# Nanobody mutations at a peroxiredoxin surface

The target was peroxiredoxin from Caldimonas thermodepolymerans.

Target sequence: MSQDPRELVVLVTRGTDHELSSVAFTIACGGITAGLKVTAFLTSAAVDLVRRNAADMAHVPPLDPLRQLMTDFMARGGTIIACPPCVKASGYTQADFIDGVEVAGASVIHEKFRNGAASLSF

Starting nanobody, numbered sequentially along the chain: QVQLQESGGGLVQPGGSLRLSCAASGSDFSKYEMGWYRQAPGKQRELVAAIKTNGRLIYADSVKGRFTISRDNAKNTVYLQMNSLKPEDTAVYYCTAFDIDEAETYWGQGTQVTVSS

Here is the predicted structure of the unmutated complex.
């Protein structure tokens, strides 16, 4: 492989009501535009962002609506990962999540950091 | 760790019916949320139906009223009854088991359903 894109990990910790959730996905989409391989890692309250219909009404103008940001992110190759202990604590299951979301532990993210990934936290 | 084996797929005409089965082995079936996902060529994998451990049912909007998920804990088997099939239902159908305690999803190998005249 001649050149893989640099990786960006975006840590998201806030729920649908917090403006930083929309900022996080706006920046994540911008990272893809900049040619980065972007992973959004969801912990704590952010696991609710990927529950079906939870983000449908979340909109922080002038940013795009949150569900649109998340859908565009995945359609453009972004990866959304929900943290298993946080998923368990929420009572959510895989079937409660929008399509395309992965459930995987922080070790996946740590390996990305060992390989030189940058990170931003929200 | 659970192993899942789907069966019952095949070729069917529009308006027809199929019943998919998924046999689970290697673990206690009752602790899993069981479900069905499907993936058509060139499309993202999507949820079709799930049955939670407390018996609650989840259906994708595209299949409500046409598909029915059920489980038989004594036989360690989950079923998907698919009625009024449309060409848009053509996909590989995957059985899933979600371990609530570990937040892990196990996937079967898939069974092909083709709806074509």
């Amino acid at each position: 492989m001649s050149q893989d894109p640099r990786e960006l990990v975006v840590l998201v910790t806030r729920g649908t009501d917090h403006e930083l959730s929309s900022v996080a996905f706006t920046i994540a989409c911008g990272g893809i535009t900049a040619g980065l391989k972007v992973t959004a890692f969801l912990t704590s309250a952010a696991v609710d962002l990927v529950r079906r219909n939870a983000a449908d009404m979340a909109h922080v103008p002038p940013l795009d609506p949150l569900r649109q940001l998340m859908t565009d992110f995945m359609a453009r190759g972004g990866t959304i990962i929900a943290c298993p202990p946080c998923v368990k604590a929420s009572g959510y299951t895989q079937a409660d999540f929008i399509d395309g979301v992965e459930v995987a532990g922080a070790s996946v993210i740590h390996e990305k950091f060992r390989n030189g990934a940058a990170s931003l936290s929200f | 760790q659970v192993q899942l084996q789907e069966s019952g797929g095949g070729l069917v005409q529009p308006g027809g019916s199929l019943r998919l089965s998924c046999a689970a082995s290697g673990s206690d079936f009752s602790k899993y949320e069981m479900g069905w996902y499907r993936q058509a060529p060139g499309k993202q994998r999507e949820l079709v139906a799930a049955i939670k451990t407390n018996g609650r049912l989840i259906y994708a909007d595209s299949v409500k009223g046409r598909f029915t998920i059920s489980r038989d804990n004594a036989k360690n088997t989950v079923y998907l009854q698919m009625n009024s099939l449309k060409p848009e239902d053509t996909a590989v159908y995957y059985c899933t088991a979600f371990d609530i305690d570990e937040a892990e999803t196990y996937w079967g190998q898939g069974t092909q359903v083709t709806v074509s005249s």

All structures and binding effects were computational predictions, not experimental measurements.

## 1. F98W+I100L

In the nanobody's CDR3 loop, Phe98 rested against target Thr93 and Gln94, while Ile100 grazed target Lys88 and Thr93. Engineered into the starting nanobody, F98W+I100L was predicted to tighten binding, and the result became the working design.

Trp98 kept both contacts and also reached target Val87 and Val103. Leu100 remained peripheral, and binder Glu33 lost a hydrogen bond to the backbone of target Ala95. The larger ring probably helped by covering more nonpolar surface, although the two mutations were not tested separately.

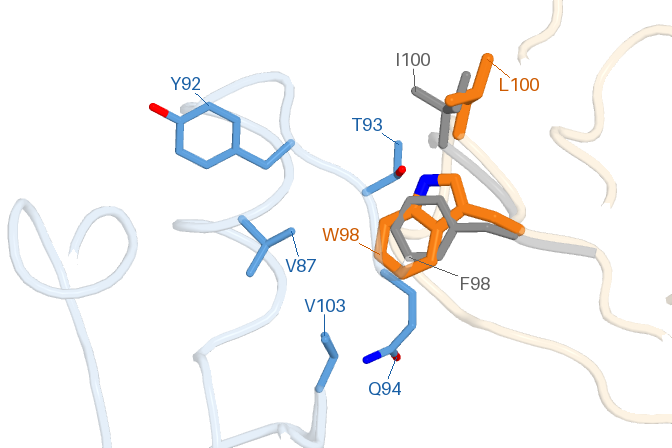
F98W+I100L near target Val87, Tyr92, Thr93, Gln94 and Val103, with old side chains gray, new ones orange and target residues blue. Each close-up shows one of several predicted models, with close polar atoms joined by dashes; the text counts only contacts that most of the models share.

## 2. K52I

Binder Lys52, in CDR2, formed a hydrogen bond with target Thr93 and a salt bridge with target Asp96. For K52I, predicted binding was far lower, and the mutation was discarded.

The variant could not be placed reliably on the target. Isoleucine has neither a charge nor a side-chain hydrogen bond donor, so it probably left both polar partners unsatisfied.

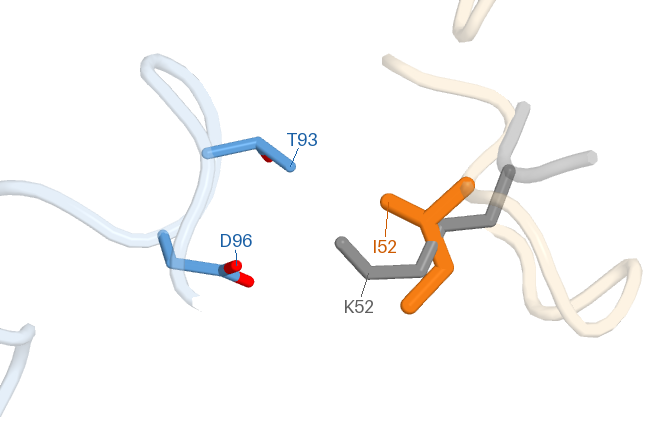
K52I laid onto the earlier design's pose, beside target Thr93 and Asp96.

## 3. K52R

The same lysine, with its bonds to target Thr93 and Asp96, was next replaced by arginine. The nanobody carrying K52R fell far short of the working design in predicted binding, so Lys52 stayed.

No dependable binding geometry emerged. Arginine retains the positive charge but ends in a broader, flat group, and charge alone was evidently insufficient in these surroundings.

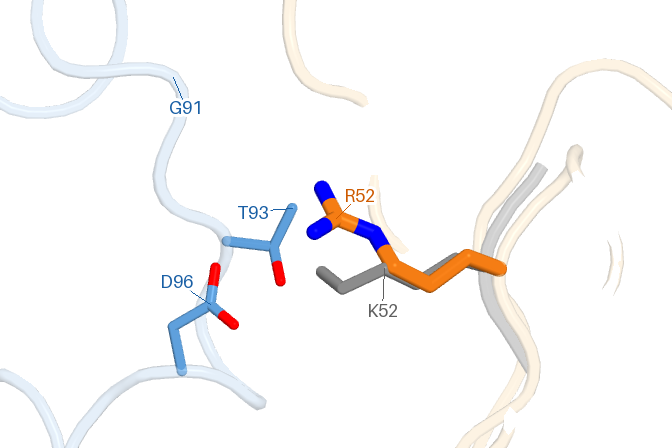
K52R with target Gly91, Thr93 and Asp96.

## 4. L100T

Binder Leu100 made only glancing contact with target Lys88 and Thr93. Introduced into the working design, L100T strengthened predicted binding and was carried forward.

Thr100 brushed Lys88 alone, so added contact did not explain the gain. A small polar side chain may have suited this edge of the interface better than a largely unburied leucine.

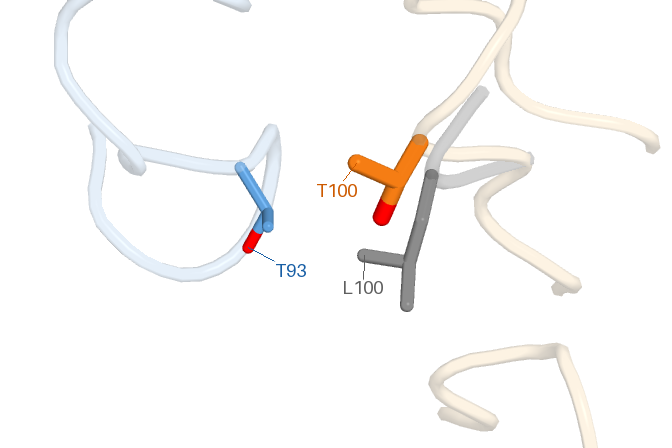
L100T beside target Thr93.

## 5. K52R+T100N+E104R

Binder Lys52 bonded to target Thr93 and Asp96, Thr100 lightly touched target Lys88, and Glu104 in CDR3 had no consistent partner. For K52R+T100N+E104R, computed binding was lower, and none of the three was retained.

Arg52 reproduced both of the lysine's bonds, Asn100 still grazed Lys88, and Arg104 found no lasting contact. In the framework, binder Glu46 came against target Asp99, while binder Gln44 left target Gly100. Bringing two acidic groups together may have been costly, but no single mutation could be blamed.

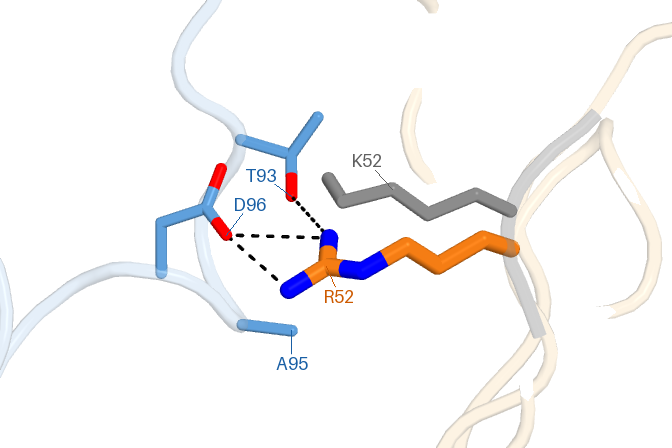
The K52R mutation of this design, with target Thr93, Ala95 and Asp96.

## 6. I58L+W98Y+A103V

Binder Ile58, in CDR2, skimmed target Ala95 and Asp96. In CDR3, Trp98 lay against target Val87, Thr93, Gln94 and Val103, and Ala103 against target Pro84. The nanobody carrying I58L+W98Y+A103V was predicted to underperform the working design by a wide margin and was set aside.

Its position on the target was uncertain. Tyrosine may have covered less surface than tryptophan, or the branched valine may have crowded Pro84; the combined test could not separate these possibilities from an effect of Leu58.

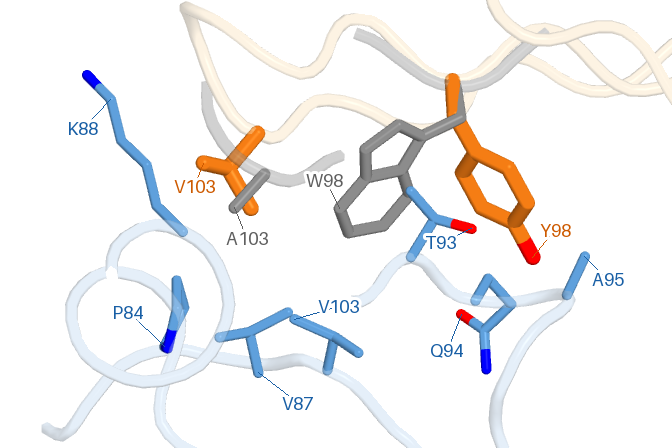
W98Y+A103V laid onto the earlier design's pose, with target Pro84, Val87, Lys88, Thr93, Gln94, Ala95 and Val103.

## 7. E33R+R56S+A103M

Binder Glu33, in CDR1, pressed against target Thr93 and hydrogen-bonded to it. Arg56, in CDR2, formed a salt bridge with target Asp96, and binder Ala103 touched target Pro84. Built into the working design, E33R+R56S+A103M greatly loosened predicted binding and was rejected.

No reliable complex was obtained. The mutations reversed one charge, removed another and put a long side chain where a methyl group had fitted, and any of these could have contributed.

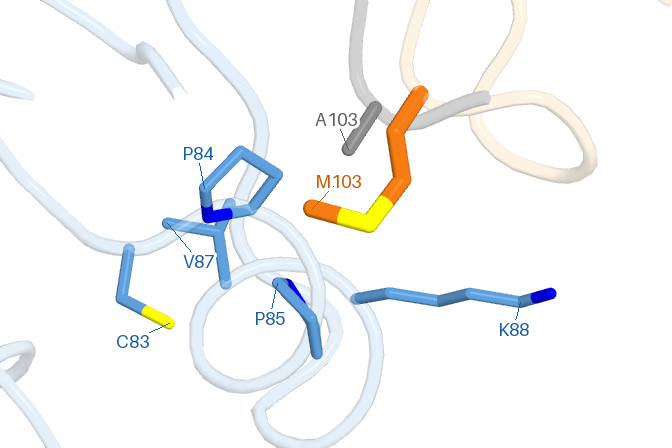
A103M laid onto the earlier design's pose, near target Cys83, Pro84, Pro85, Val87 and Lys88.

## 8. K52R

K52R was tested alone again, now with Thr100 present, replacing the lysine that bonded to target Thr93 and Asp96. Predicted binding was much lower, and the working design was unchanged.

Once more, the nanobody had no well-defined placement. Both single-mutation tests had left binder Arg56 nearby, so two bulky cations may have competed for the space around Asp96.

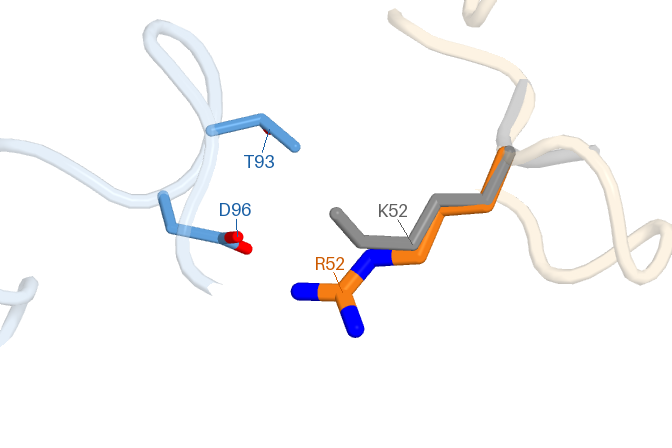
K52R laid onto the earlier design's pose, with target Thr93 and Asp96.

## 9. K52R+R56E+T105L

Binder Lys52 and Arg56 both formed salt bridges with target Asp96, and Lys52 also bonded to target Thr93. Thr105, in CDR3, hydrogen-bonded to target Gln94. The nanobody carrying K52R+R56E+T105L outperformed the working design in predicted binding and took its place.

Arg52 made both of the lysine's bonds, while Glu56 had no steady target partner. Leu105 lay against Gln94 in place of the hydrogen bond, and binder Gln44 lost its contact with target Gly100. Removing Arg56 may have relieved crowding and repulsion around Arg52, which would fit the poorer results whenever both arginines were present. The gain could equally have come from Leu105.

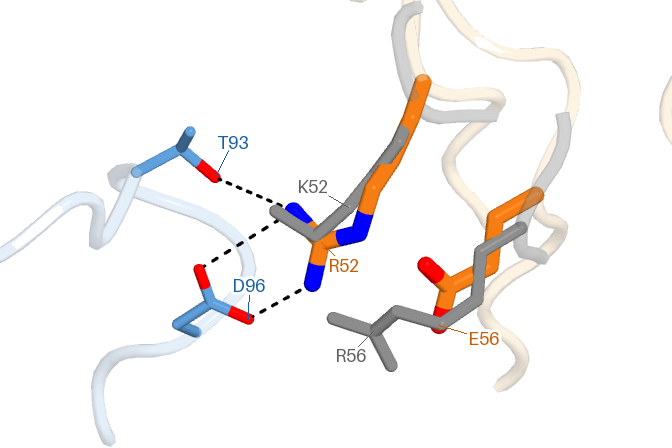
K52R+R56E with target Thr93 and Asp96.

## 10. S30I+E56T+L105T

Neither binder Ser30, in CDR1, nor Glu56 touched the target consistently, whereas Leu105 rested on target Gln94. Engineered into the working design, S30I+E56T+L105T sharply weakened predicted binding and was not kept.

The binding mode became uncertain. Thr105 had been tolerated alongside Lys52, so its return was not an obvious explanation by itself. The Arg52 design may have depended on Leu105, Glu56 or both, and an effect of Ile30 could not be excluded.

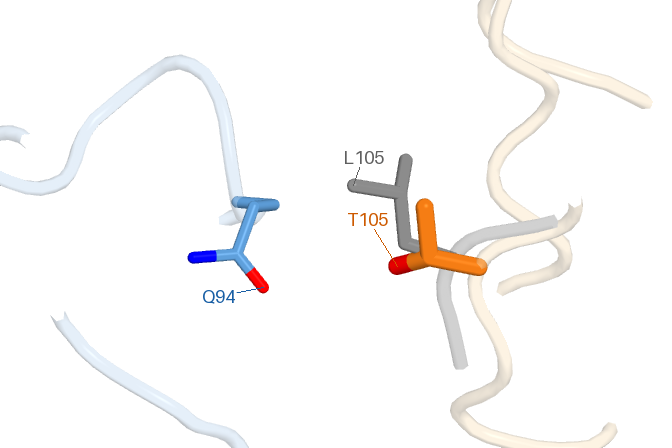
L105T laid onto the earlier design's pose, beside target Gln94.

## 11. I58P

Binder Ile58 was in slight contact with target Ala95 and Asp96. For I58P, modelled binding was far lower, so isoleucine was retained.

Pro58 grazed only Ala95, and Leu47 in the binder's framework lost its contact with the target's Arg52. Proline restricts the backbone and lacks an amide hydrogen, so it may have distorted the end of CDR2 and disturbed neighboring contacts.

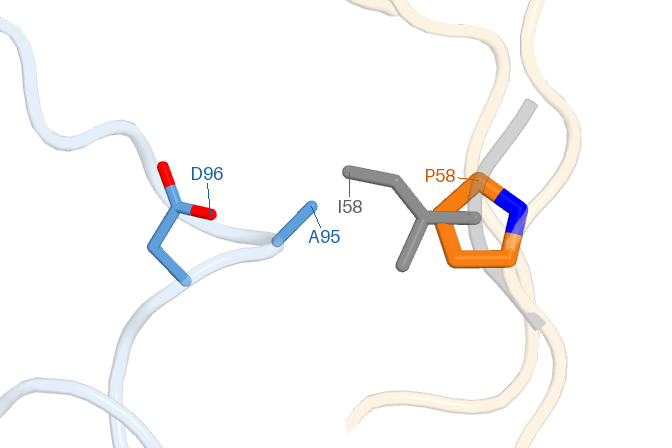
I58P with target Ala95 and Asp96.

## 12. W98T

Binder Trp98 spanned target Val87, Thr93, Gln94 and Val103. The nanobody carrying W98T was predicted to bind far more weakly than the working design and was dropped.

It could not be positioned with confidence. Threonine was probably too small to cover this patch, and this single mutation supported an important role for the large ring.

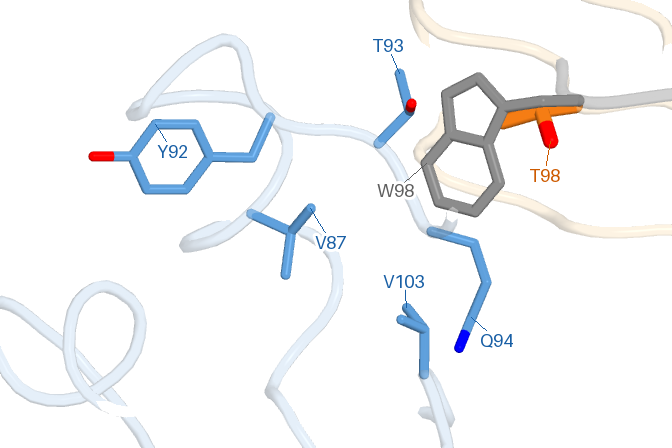
W98T with target Val87, Tyr92, Thr93, Gln94 and Val103.

## 13. T100Q

Binder Thr100 just reached target Lys88. Placed in the working design, T100Q loosened predicted binding, and threonine stayed.

Gln100 brushed target Val87, Lys88, Gly91, Tyr92 and Thr93 without settling firmly against any of them. Such light contacts probably did not repay the cost of confining a long, flexible, polar side chain.

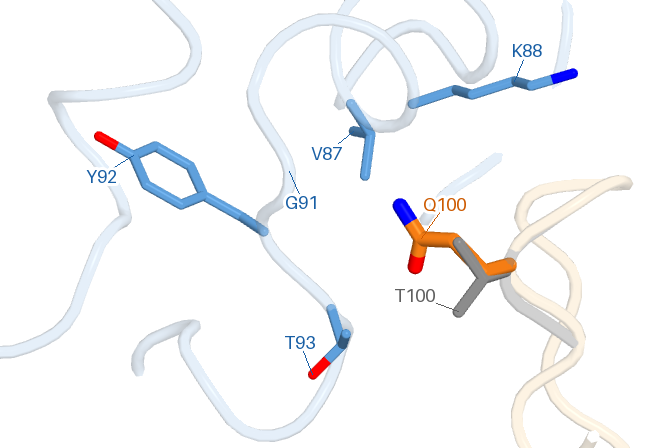
T100Q with target Val87, Lys88, Gly91, Tyr92 and Thr93.

## 14. R52Y+L105E

Binder Arg52 bonded to target Thr93 and Asp96, and Leu105 lay against target Gln94. For R52Y+L105E, computed binding was much lower, and both mutations were discarded.

No trustworthy arrangement of the complex was found. Tyrosine could not supply the salt bridge, and glutamate put a charge where a nonpolar side chain had sat, so either may have been harmful.

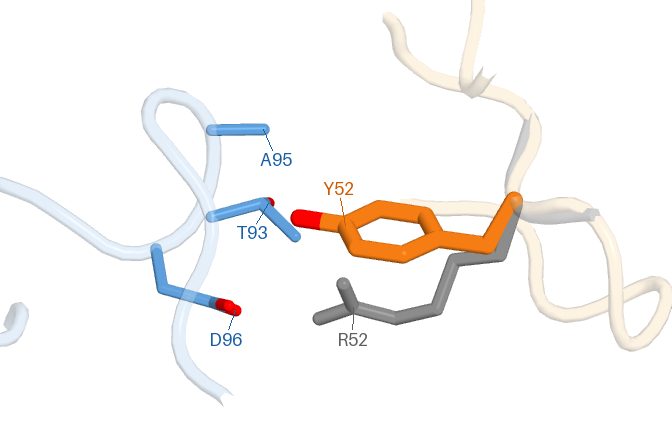
R52Y laid onto the earlier design's pose, near target Thr93, Ala95 and Asp96.

## 15. W98Q+D101L+L105R

Within CDR3, Trp98 covered target Val87, Thr93, Gln94 and Val103, Asp101 grazed target Lys88, and Leu105 met target Gln94. The nanobody carrying W98Q+D101L+L105R trailed the working design badly in predicted binding and was not adopted.

Its placement was again unresolved. Loss of the tryptophan was a plausible cause, given the result for W98T, although the other two mutations also changed the loop's charge.

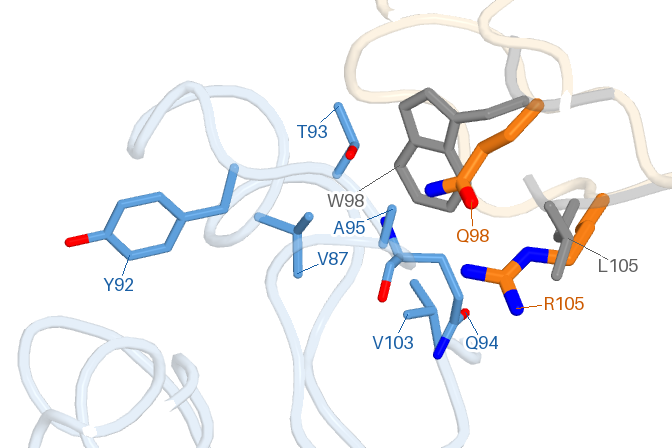
W98Q+L105R laid onto the earlier design's pose, with target Val87, Tyr92, Thr93, Gln94, Ala95 and Val103.

## 16. R52Y

This design replaced only binder Arg52, the partner of target Thr93 and Asp96. Engineered into the working design, R52Y greatly weakened predicted binding, so arginine remained.

The model gave no convincing bound arrangement, showing that tyrosine was disruptive even without L105E. Together with K52I, this suggested that the position needed a positive charge facing Asp96.

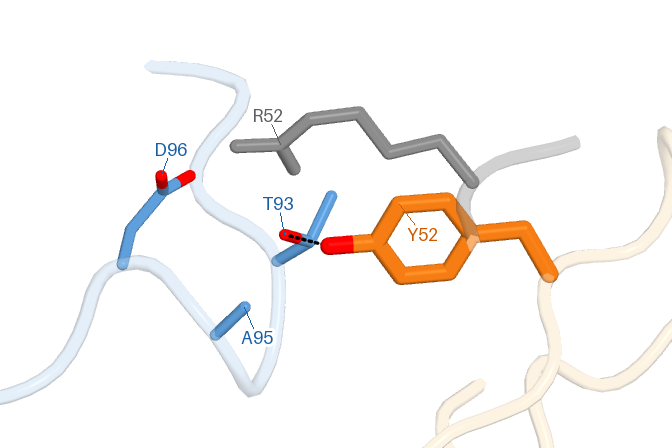
R52Y with target Thr93, Ala95 and Asp96.

## The final design and the target's preferences

Design 9 was the best overall, carrying K52R+R56E+F98W+I100T+T105L relative to the start. It was predicted to bind far better than the starting nanobody, and its interface was modelled with confidence.

Final sequence: QVQLQESGGGLVQPGGSLRLSCAASGSDFSKYEMGWYRQAPGKQRELVAAIRTNGELIYADSVKGRFTISRDNAKNTVYLQMNSLKPEDTAVYYCTAWDTDEAELYWGQGTQVTVSS

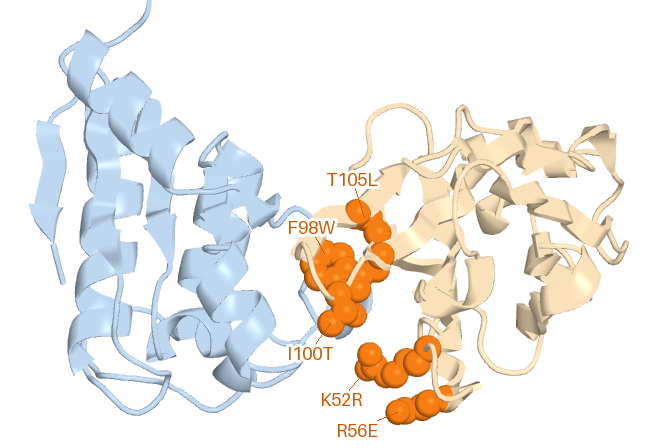
The whole final complex, with the target pale blue, the binder pale orange and side chains that differ from the start as orange spheres.

The predictions favored a large aromatic side chain at binder position 98, with tryptophan covering target Val87, Thr93, Gln94 and Val103. They also favored a positive hydrogen bond donor at binder position 52, facing target Thr93 and Asp96. Lysine served there, whereas arginine was favored only in the company of Glu56 and Leu105, the latter lying against target Gln94.

Around these positions, the final model retained binder Glu33 bonded to target Thr93 and the small Ala103 against target Pro84. Binder Leu47 touched target Arg52 and Ala95 and made a backbone hydrogen bond to target Asp99. These three binder residues were never varied alone, so their requirements were less certain. At the peripheral binder position 100, compact threonine was preferred to leucine or glutamine.

The predictions argued against an uncharged residue at binder position 52, arginines at both 52 and 56, a small side chain at 98, and proline at 58.